A phenylalanine sat in a loop of our target, between a leucine and a tyrosine, offering a binder a greasy surface to grip. The target was an IraD/Gp25-like domain-containing protein, or possibly one domain of it, and the binder was an 82-residue miniprotein. Every structure and binding effect here was computed, and however plausible, none was measured.

The target sequence: MTGLNDTDIRLTDAWELTRAADGDAPLCSGLDCLYQNIILEALTQPGDLFYDAAFGWGLYDFIQSEDGDLVRLEIAQRARLGLQRREVIVPESIEVEVSFSDDVFRLWCSFQFTDEESPRELNVVVSAVDVEVITV

The starting binder: GPFRINGEPAGHYRLNLLQLHRLFLNMPPEVQERFKRAFLAAGPDAVVYLEDLEEDGTITITLRAPDRVETFTFRPRRRRRR

Predicted structure:
């Protein structure tokens, strides 16, 4: 399956390029590369990539939003649609929940890649000032 | 010596679209503007190469088209951690 074995340059937790000790760029491949790409999309506002303007979940639309059923639904739908578009994700495995606590929206996603037995999780916090992915 | 990707020297490593997404989003804003102008001016035949990644994290990329070559050297901007 195309996309499951894509190779990409691995970024650090601070989203920086680094050099491995042997002088090579560290790489990620397979499902970890796809997972990094999903995280990148979750953090991207459509239009930020001038050559691929549709890329991104658009979660920055919700910074400074007040809590409400419609806002929670829209956040959840952005994530669900973003995950559903990817051929490598089992559509029936997608779970998305949005809650609000401590003045931030908390988006939790679970999804399973077709070639992986266990689901992956993604946690996103939408605060008044930023959109962040949290590693649990 | 030159850094390597997949065991090959990195000079002239052609970036694919997903790699370019990642690099572009992490360019400092002023580099993003310069790159955008150059990329649009170069047209649909433009190719972007990763030329070097220094030990301090400095990146050098080259945009190539039939009539032009433009080089960009920058430190990726920090994203929030955790």
């Amino acid at each position: 399956m195309t996309g499951l074995n894509d190779t990409d340059i691995r970024l650090t937790d601070a989203w920086e390029l680094t050099r491995a000790a042997d002088g090579d760029a560290p790489l990620c491949s397979g499902l970890d590369c796809l997972y990094q790409n999903i995280i990148l999309e979750a953090l991207t506002q459509p239009g930020d990539l001038f050559y691929d303007a549709a890329f991104g979940w658009g979660l920055y639309d919700f910074i400074q939003s007040e809590d409400g059923d419609l806002v929670r639904l829209e956040i959840a739908q952005r994530a669900r649609l973003g995950l559903q578009r990817r051929e490598v994700i089992v559509p029936e495995s997608i779970e998305v929940e949005v809650s609000f606590s401590d003045d931030v929206f908390r988006l939790w996603c679970s999804f399973q890649f077709t070639d992986e037995e266990s689901p992956r999780e993604l946690n996103v916090v939408v605060s008044a000032v930023d959109v962040e992915v949290i590693t649990v | 010596g030159p850094f390597r990707i997949n065991g090959e020297p990195a000079g002239h490593y052609r970036l694919n679209l997903l790699q370019l997404h990642r690099l572009f989003l992490n360019m400092p804003p002023e580099v993003q503007e310069r790159f955008k102008r150059a990329f649009l001016a170069a047209g649909p035949d433009a190719v972007v190469y990763l030329e070097d990644l220094e030990e301090d994290g400095t990146i050098t990329i080259t945009l190539r088209a039939p009539d032009r070559v433009e080089t960009f050297t920058f430190r990726p901007r920090r994203r929030r951690r955790r």

That phenylalanine was the target's F50. The binder surrounded it with F24 from its first helix and F35, K36, F39 and L40 from its second, while an N-terminal loop and a strand met the target's R19 to A25 stretch. Each candidate was made from the best design so far, the baseline, and compared with it. Substitutions always refer to the binder.

We begin with L18→R/E55→P, which left predicted binding essentially unchanged. In the first helix, arginine kept leucine's contact with target N37 and added a salt bridge to D8. The loop proline made no lasting contact, and the binder's G1 and F3 let go of target R19, so gains and losses may have cancelled.

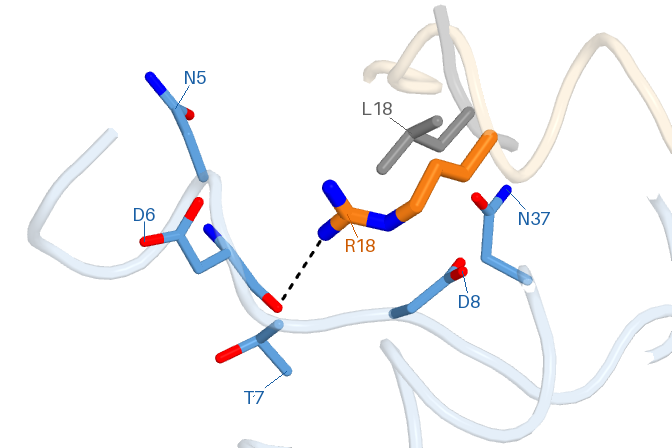
L18→R near target D8 and N37, with the old side chain in gray, the new one in orange and target residues in blue. Each close-up shows one of several predicted models, with close polar atoms joined by dashes; some don't hold up in repeat predictions, and the text doesn't count them.

F3→I/L25→F came out behind in the prediction. F3, in the N-terminal loop, had rested on target R19 and A25, and L25, in the first helix, on D48. The complex could not be placed reliably, so neither substitution could be singled out.

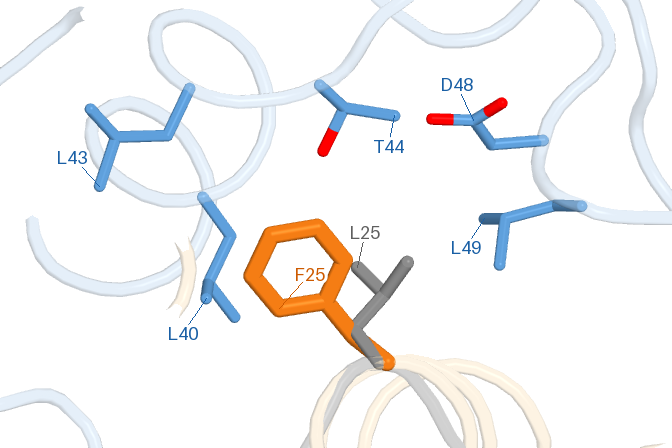
L25→F beside target L40, L43, T44, D48 and L49.

R79→V made no real difference to predicted binding. This tail arginine had only grazed target L43 and Y60, and valine found no regular partner, so there was probably little to lose.

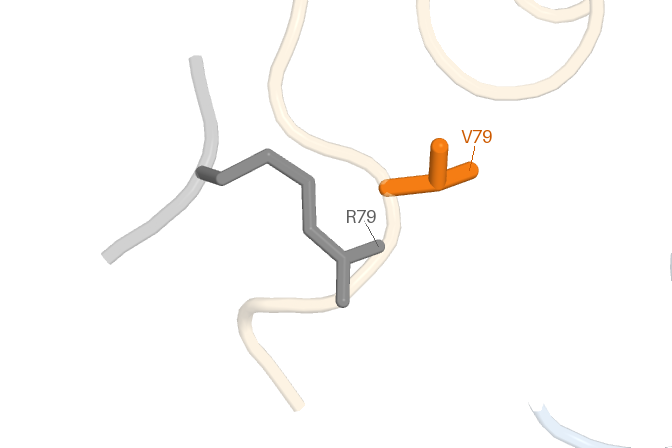
R79→V, with the old binder laid onto the new pose and no target residue near enough to draw.

With R4→A, the prediction was again about level. The loop arginine had lain against target D24 and formed backbone hydrogen bonds with G23 and A25. Alanine could in principle keep those bonds, but its pose was too uncertain to tell.

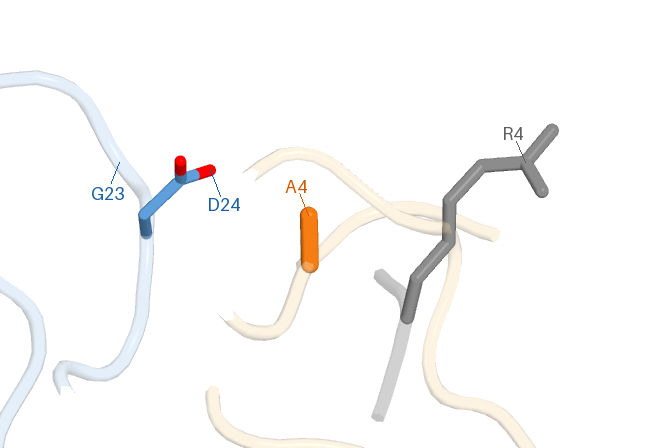
R4→A beside target G23 and D24.

E54→W was predicted neither to help nor to hinder binding. At this strand position, glutamate and tryptophan alike only brushed target R19, so the large ring apparently went unused.

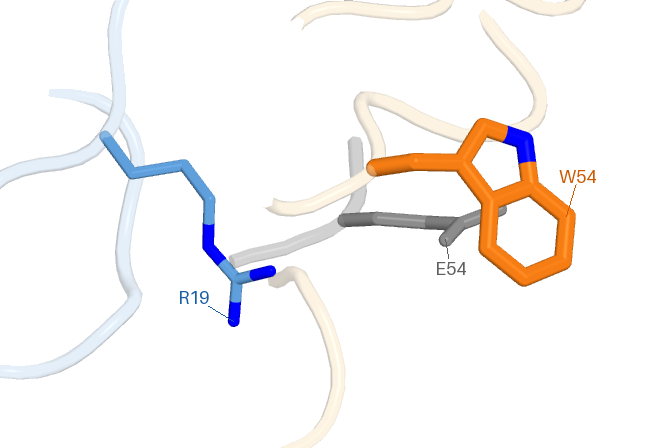
E54→W near target R19.

Next door, E55→G also left predicted binding where it was. Glycine skimmed target R19 as the glutamate had, suggesting that the acid contributed little.

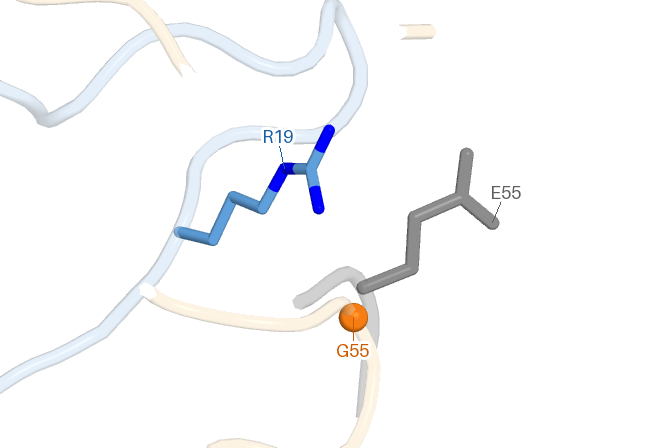
E55→G near target R19.

For R80→H, predicted binding held steady. Neither side chain at this tail position stayed in contact with the target.

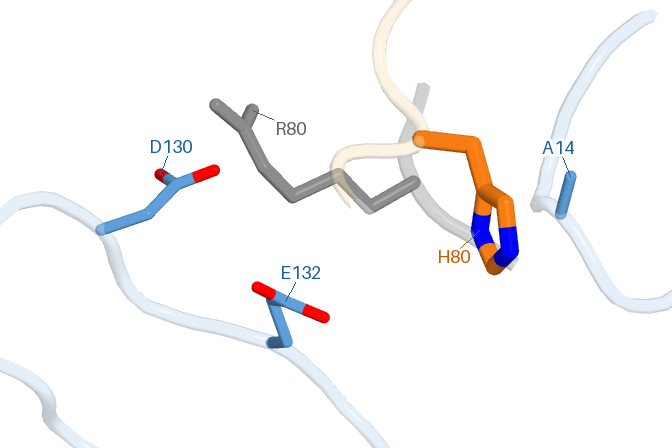
R80→H with target A14, D130 and E132.

L17→M/H21→F finished roughly even in the prediction. In the first helix, L17 had leaned on target Y51, while H21 touched L49 and F55 and hydrogen-bonded through its backbone to Y51. No trustworthy pose emerged, so how the replacements fitted remained unknown.

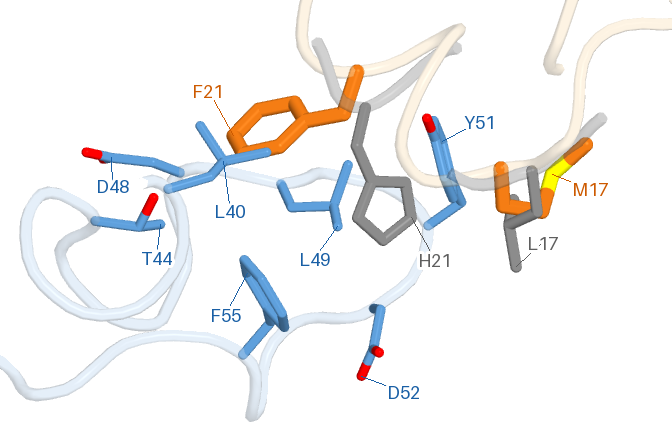
H21→F and L17→M with target L40, T44, D48, L49, Y51, D52 and F55.

R4→Q did not shift predicted binding appreciably. Glutamine kept the backbone bond to target A25 but lost the G23 and D24 contacts. Together with the alanine result, this suggested that the positive charge was dispensable.

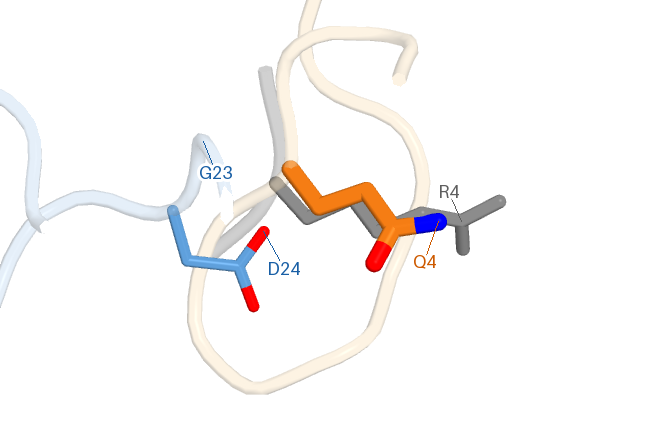
R4→Q beside target G23 and D24.

R22→Y/E55→W was predicted to improve binding. In the first helix, R22 had hardly reached target W15 and L40, whereas tyrosine settled against L11 and L17 and hydrogen-bonded to the backbone of L17. Tryptophan, in its loop, lay against target R19 and G23. Both rings plausibly turned glancing encounters into buried surface, though their shares could not be separated. This design became the baseline.

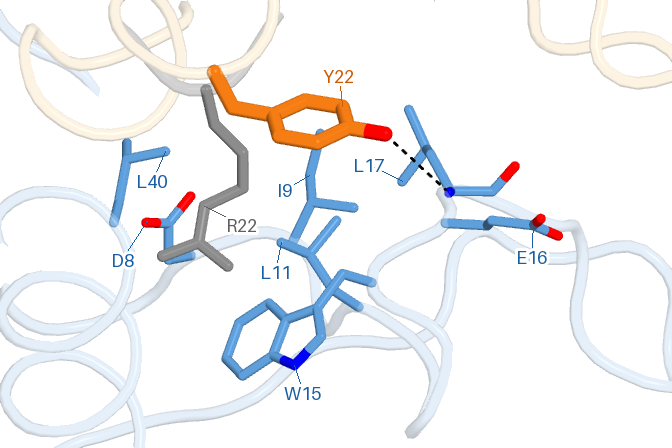
R22→Y among target D8, I9, L11, W15, E16, L17 and L40.

On that background, R4→T/L53→I came out ahead in the prediction. Threonine kept the backbone bond to target A25, restored one to G23 that had lapsed, and hydrogen-bonded to D24. The binder's I5 and N6 also gained backbone bonds along this stretch. On the strand, isoleucine retained leucine's contacts with target L17 and R19 but gave up T18. Both new residues branch close to the backbone and favor extended chains, which may have helped the pairing. The two were carried forward together.

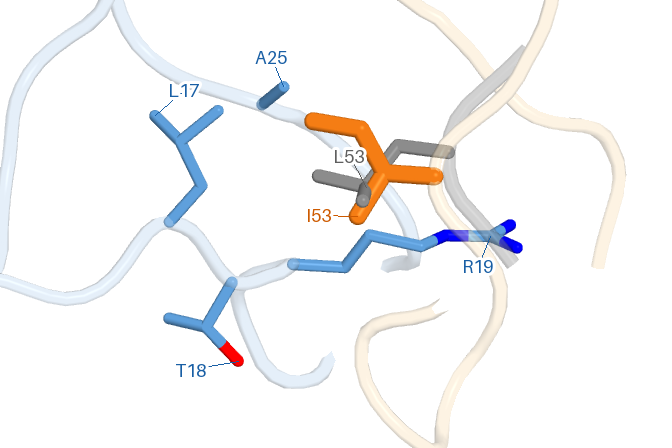
L53→I beside target L17, T18, R19 and A25.

K36→A/I53→R sharply reduced predicted binding. In the second helix, alanine still touched target F50, as lysine had. Arginine kept the backbone bond to target R19 and added one to the backbone of L17, but no longer packed against R19. A positive charge beside that arginine may have been costly, as may the shortening of residue 36.

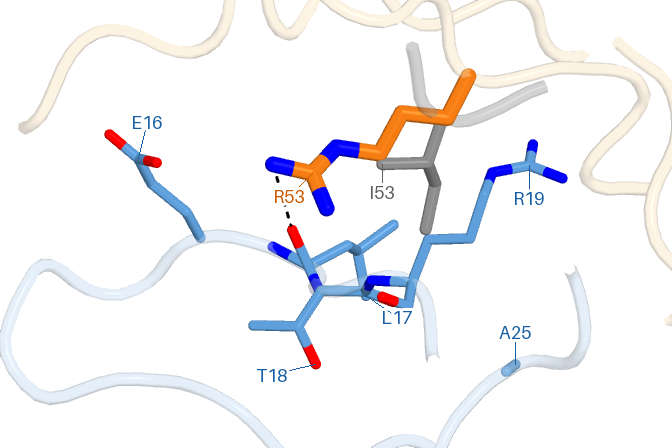
I53→R beside target E16, L17, T18, R19 and A25.

K36→L alone fell far behind in the prediction. Leucine lost the contact with target F50, and the binder's F24 and L20 lost contacts with neighboring L49 and Y51. New salt bridges elsewhere did not compensate. Lysine's long, flexible hydrocarbon stem probably covered the ring in a way that shorter side chains could not.

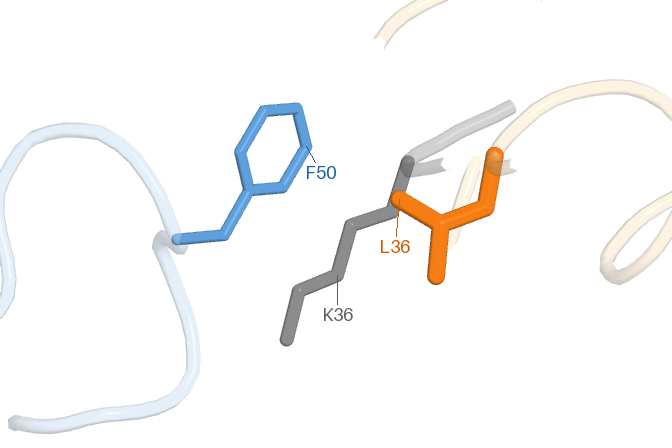
K36→L beside target F50.

L17→A/F24→W was predicted to impair binding severely. Alanine all but lost leucine's hold on target Y51. Tryptophan stayed on L49 and F50 and added a hydrogen bond to the backbone of D48. Lost packing, crowding by the larger ring, or both could have outweighed that bond.

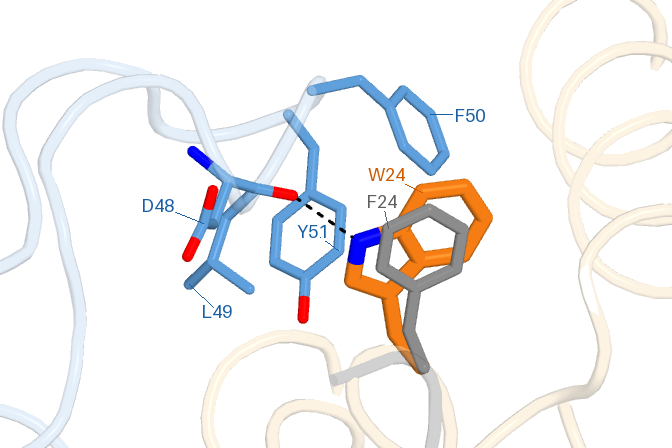
F24→W beside target D48, L49, F50 and Y51.

Under L25→I/R80→K, predicted binding dropped steeply. In this baseline, leucine spanned target L40, T44, D48 and L49, but isoleucine reached only L49. Lysine lost the tail's contact with target D130. Since histidine had been tolerated at 80, albeit in an earlier design, the altered shape at 25 was the likelier cause.

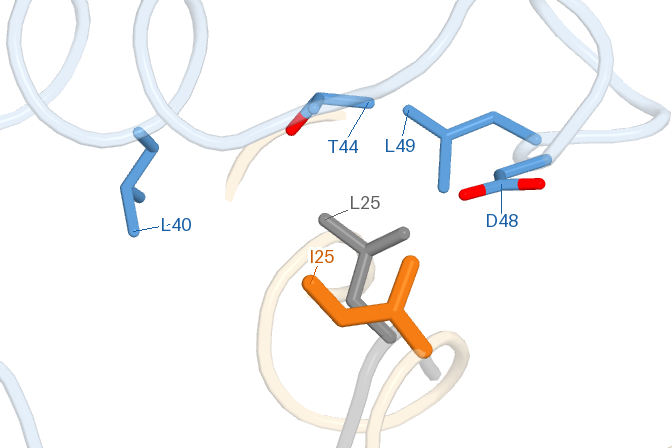
L25→I beside target L40, T44, D48 and L49.

L18→K/W55→Y left predicted binding much the same. Where leucine had grazed target D8, lysine hydrogen-bonded to the backbone of N5. Tyrosine covered most of tryptophan's footprint on target R19, A21 and G23 and bonded to the backbones of the latter two. Either ring seemed serviceable here, and the baseline stayed.

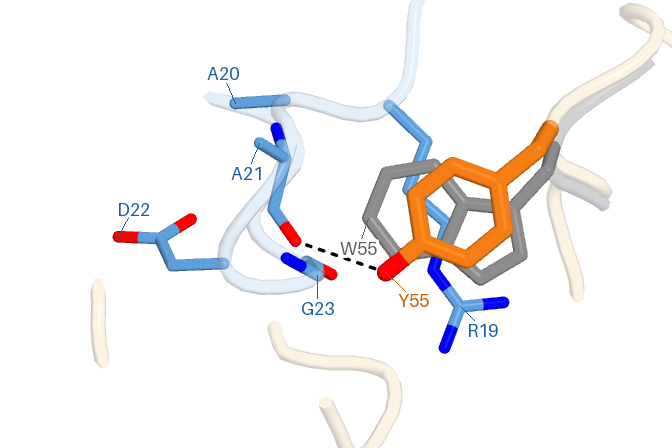
W55→Y beside target R19, A20, A21, D22 and G23.

Predicted binding was reduced by L18→R/Y22→R. The arginines formed salt bridges, from 18 to target D8 and from 22 to E16, but tyrosine's packing on target L11, W15 and L17 disappeared. Arginine at 18 had appeared in a neutral pair earlier, which hinted that exposed charge pairs were a poor trade for the ring at 22.

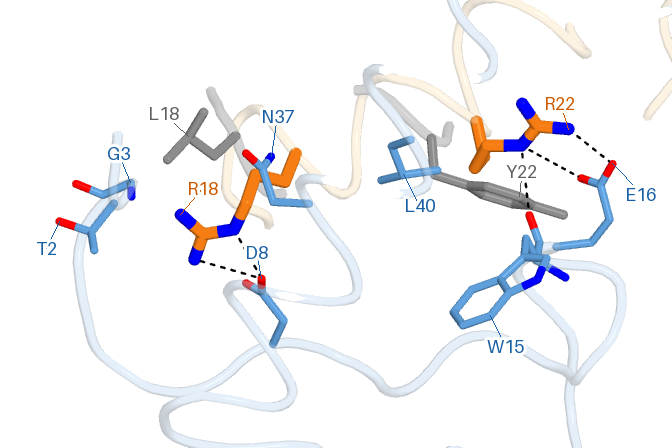
Y22→R and L18→R with target T2, G3, D8, W15, E16, N37 and L40.

N6→V/K36→L came out far behind in the prediction. N6, in the N-terminal loop, had made backbone bonds with target D24 and A25 and touched L27, while K36 had covered F50. The new pose was unreliable. Because K36→L had done great harm alone, this said little about valine.

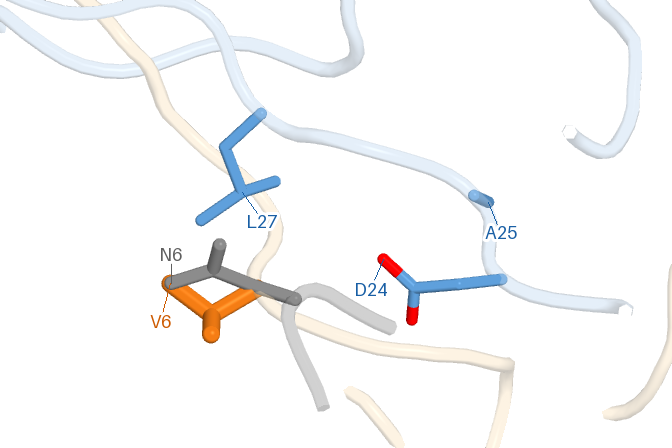
N6→V beside target D24, A25 and L27, with the variant laid onto the earlier design's pose.

With H21→I, predicted binding improved. Histidine had touched target L40, L49, Y51 and F55 and hydrogen-bonded to D52. Isoleucine kept only the packing on L49 and F55 and the backbone bond to Y51, while the binder's L18 gained contacts with target T2 and C33. A compact nonpolar side chain may have suited this oily patch better than a ring, which would also fit phenylalanine's lack of benefit in an earlier pair. The substitution was kept.

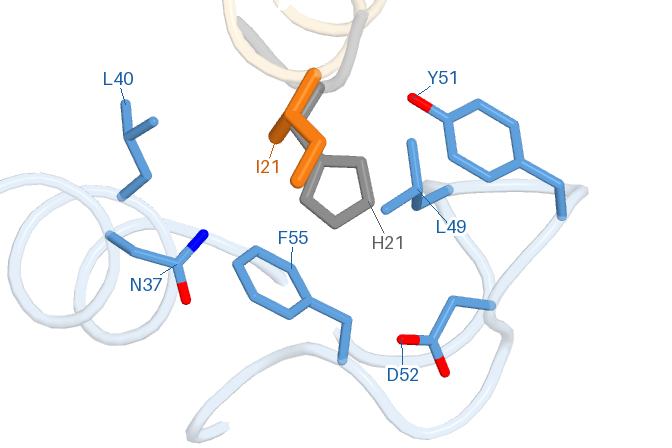
H21→I among target N37, L40, L49, Y51, D52 and F55.

That design was the best overall, carrying R4→T/H21→I/R22→Y/L53→I/E55→W. It came out far ahead of the start in the prediction, with a confidently modelled interface.

Its sequence: GPFTINGEPAGHYRLNLLQLIYLFLNMPPEVQERFKRAFLAAGPDAVVYLEDIEWDGTITITLRAPDRVETFTFRPRRRRRR

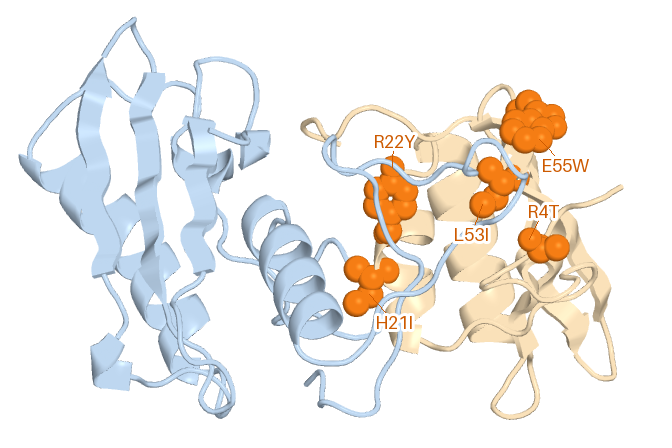
The whole final complex, with the target in pale blue, the binder in pale orange and side chains that differ from the start as orange spheres.

So what did this target want? Around its L49, F50 and Y51, the predictions favored a closely fitted nonpolar surface: binder leucines at 17, 20, 25 and 40, isoleucine at 21, phenylalanines at 24, 35 and 39, and the long lysine at 36. They favored tyrosine at 22 against target L11 and L17, and an aromatic ring at 55 with isoleucine at 53 against target R19. Along target G23 to A25, they favored backbone pairing from the binder's N-terminal loop, with threonine at 4. Binder position 54 and tail positions 79 and 80 looked tolerant in the starting design.

The predictions argued against shortening K36 and, less directly because the substitutions came in pairs, against shrinking L17, enlarging F24, reshaping L25 or putting arginine at 22 or 53. Above all, they discouraged giving up well-fitted packing for an extra salt bridge or hydrogen bond.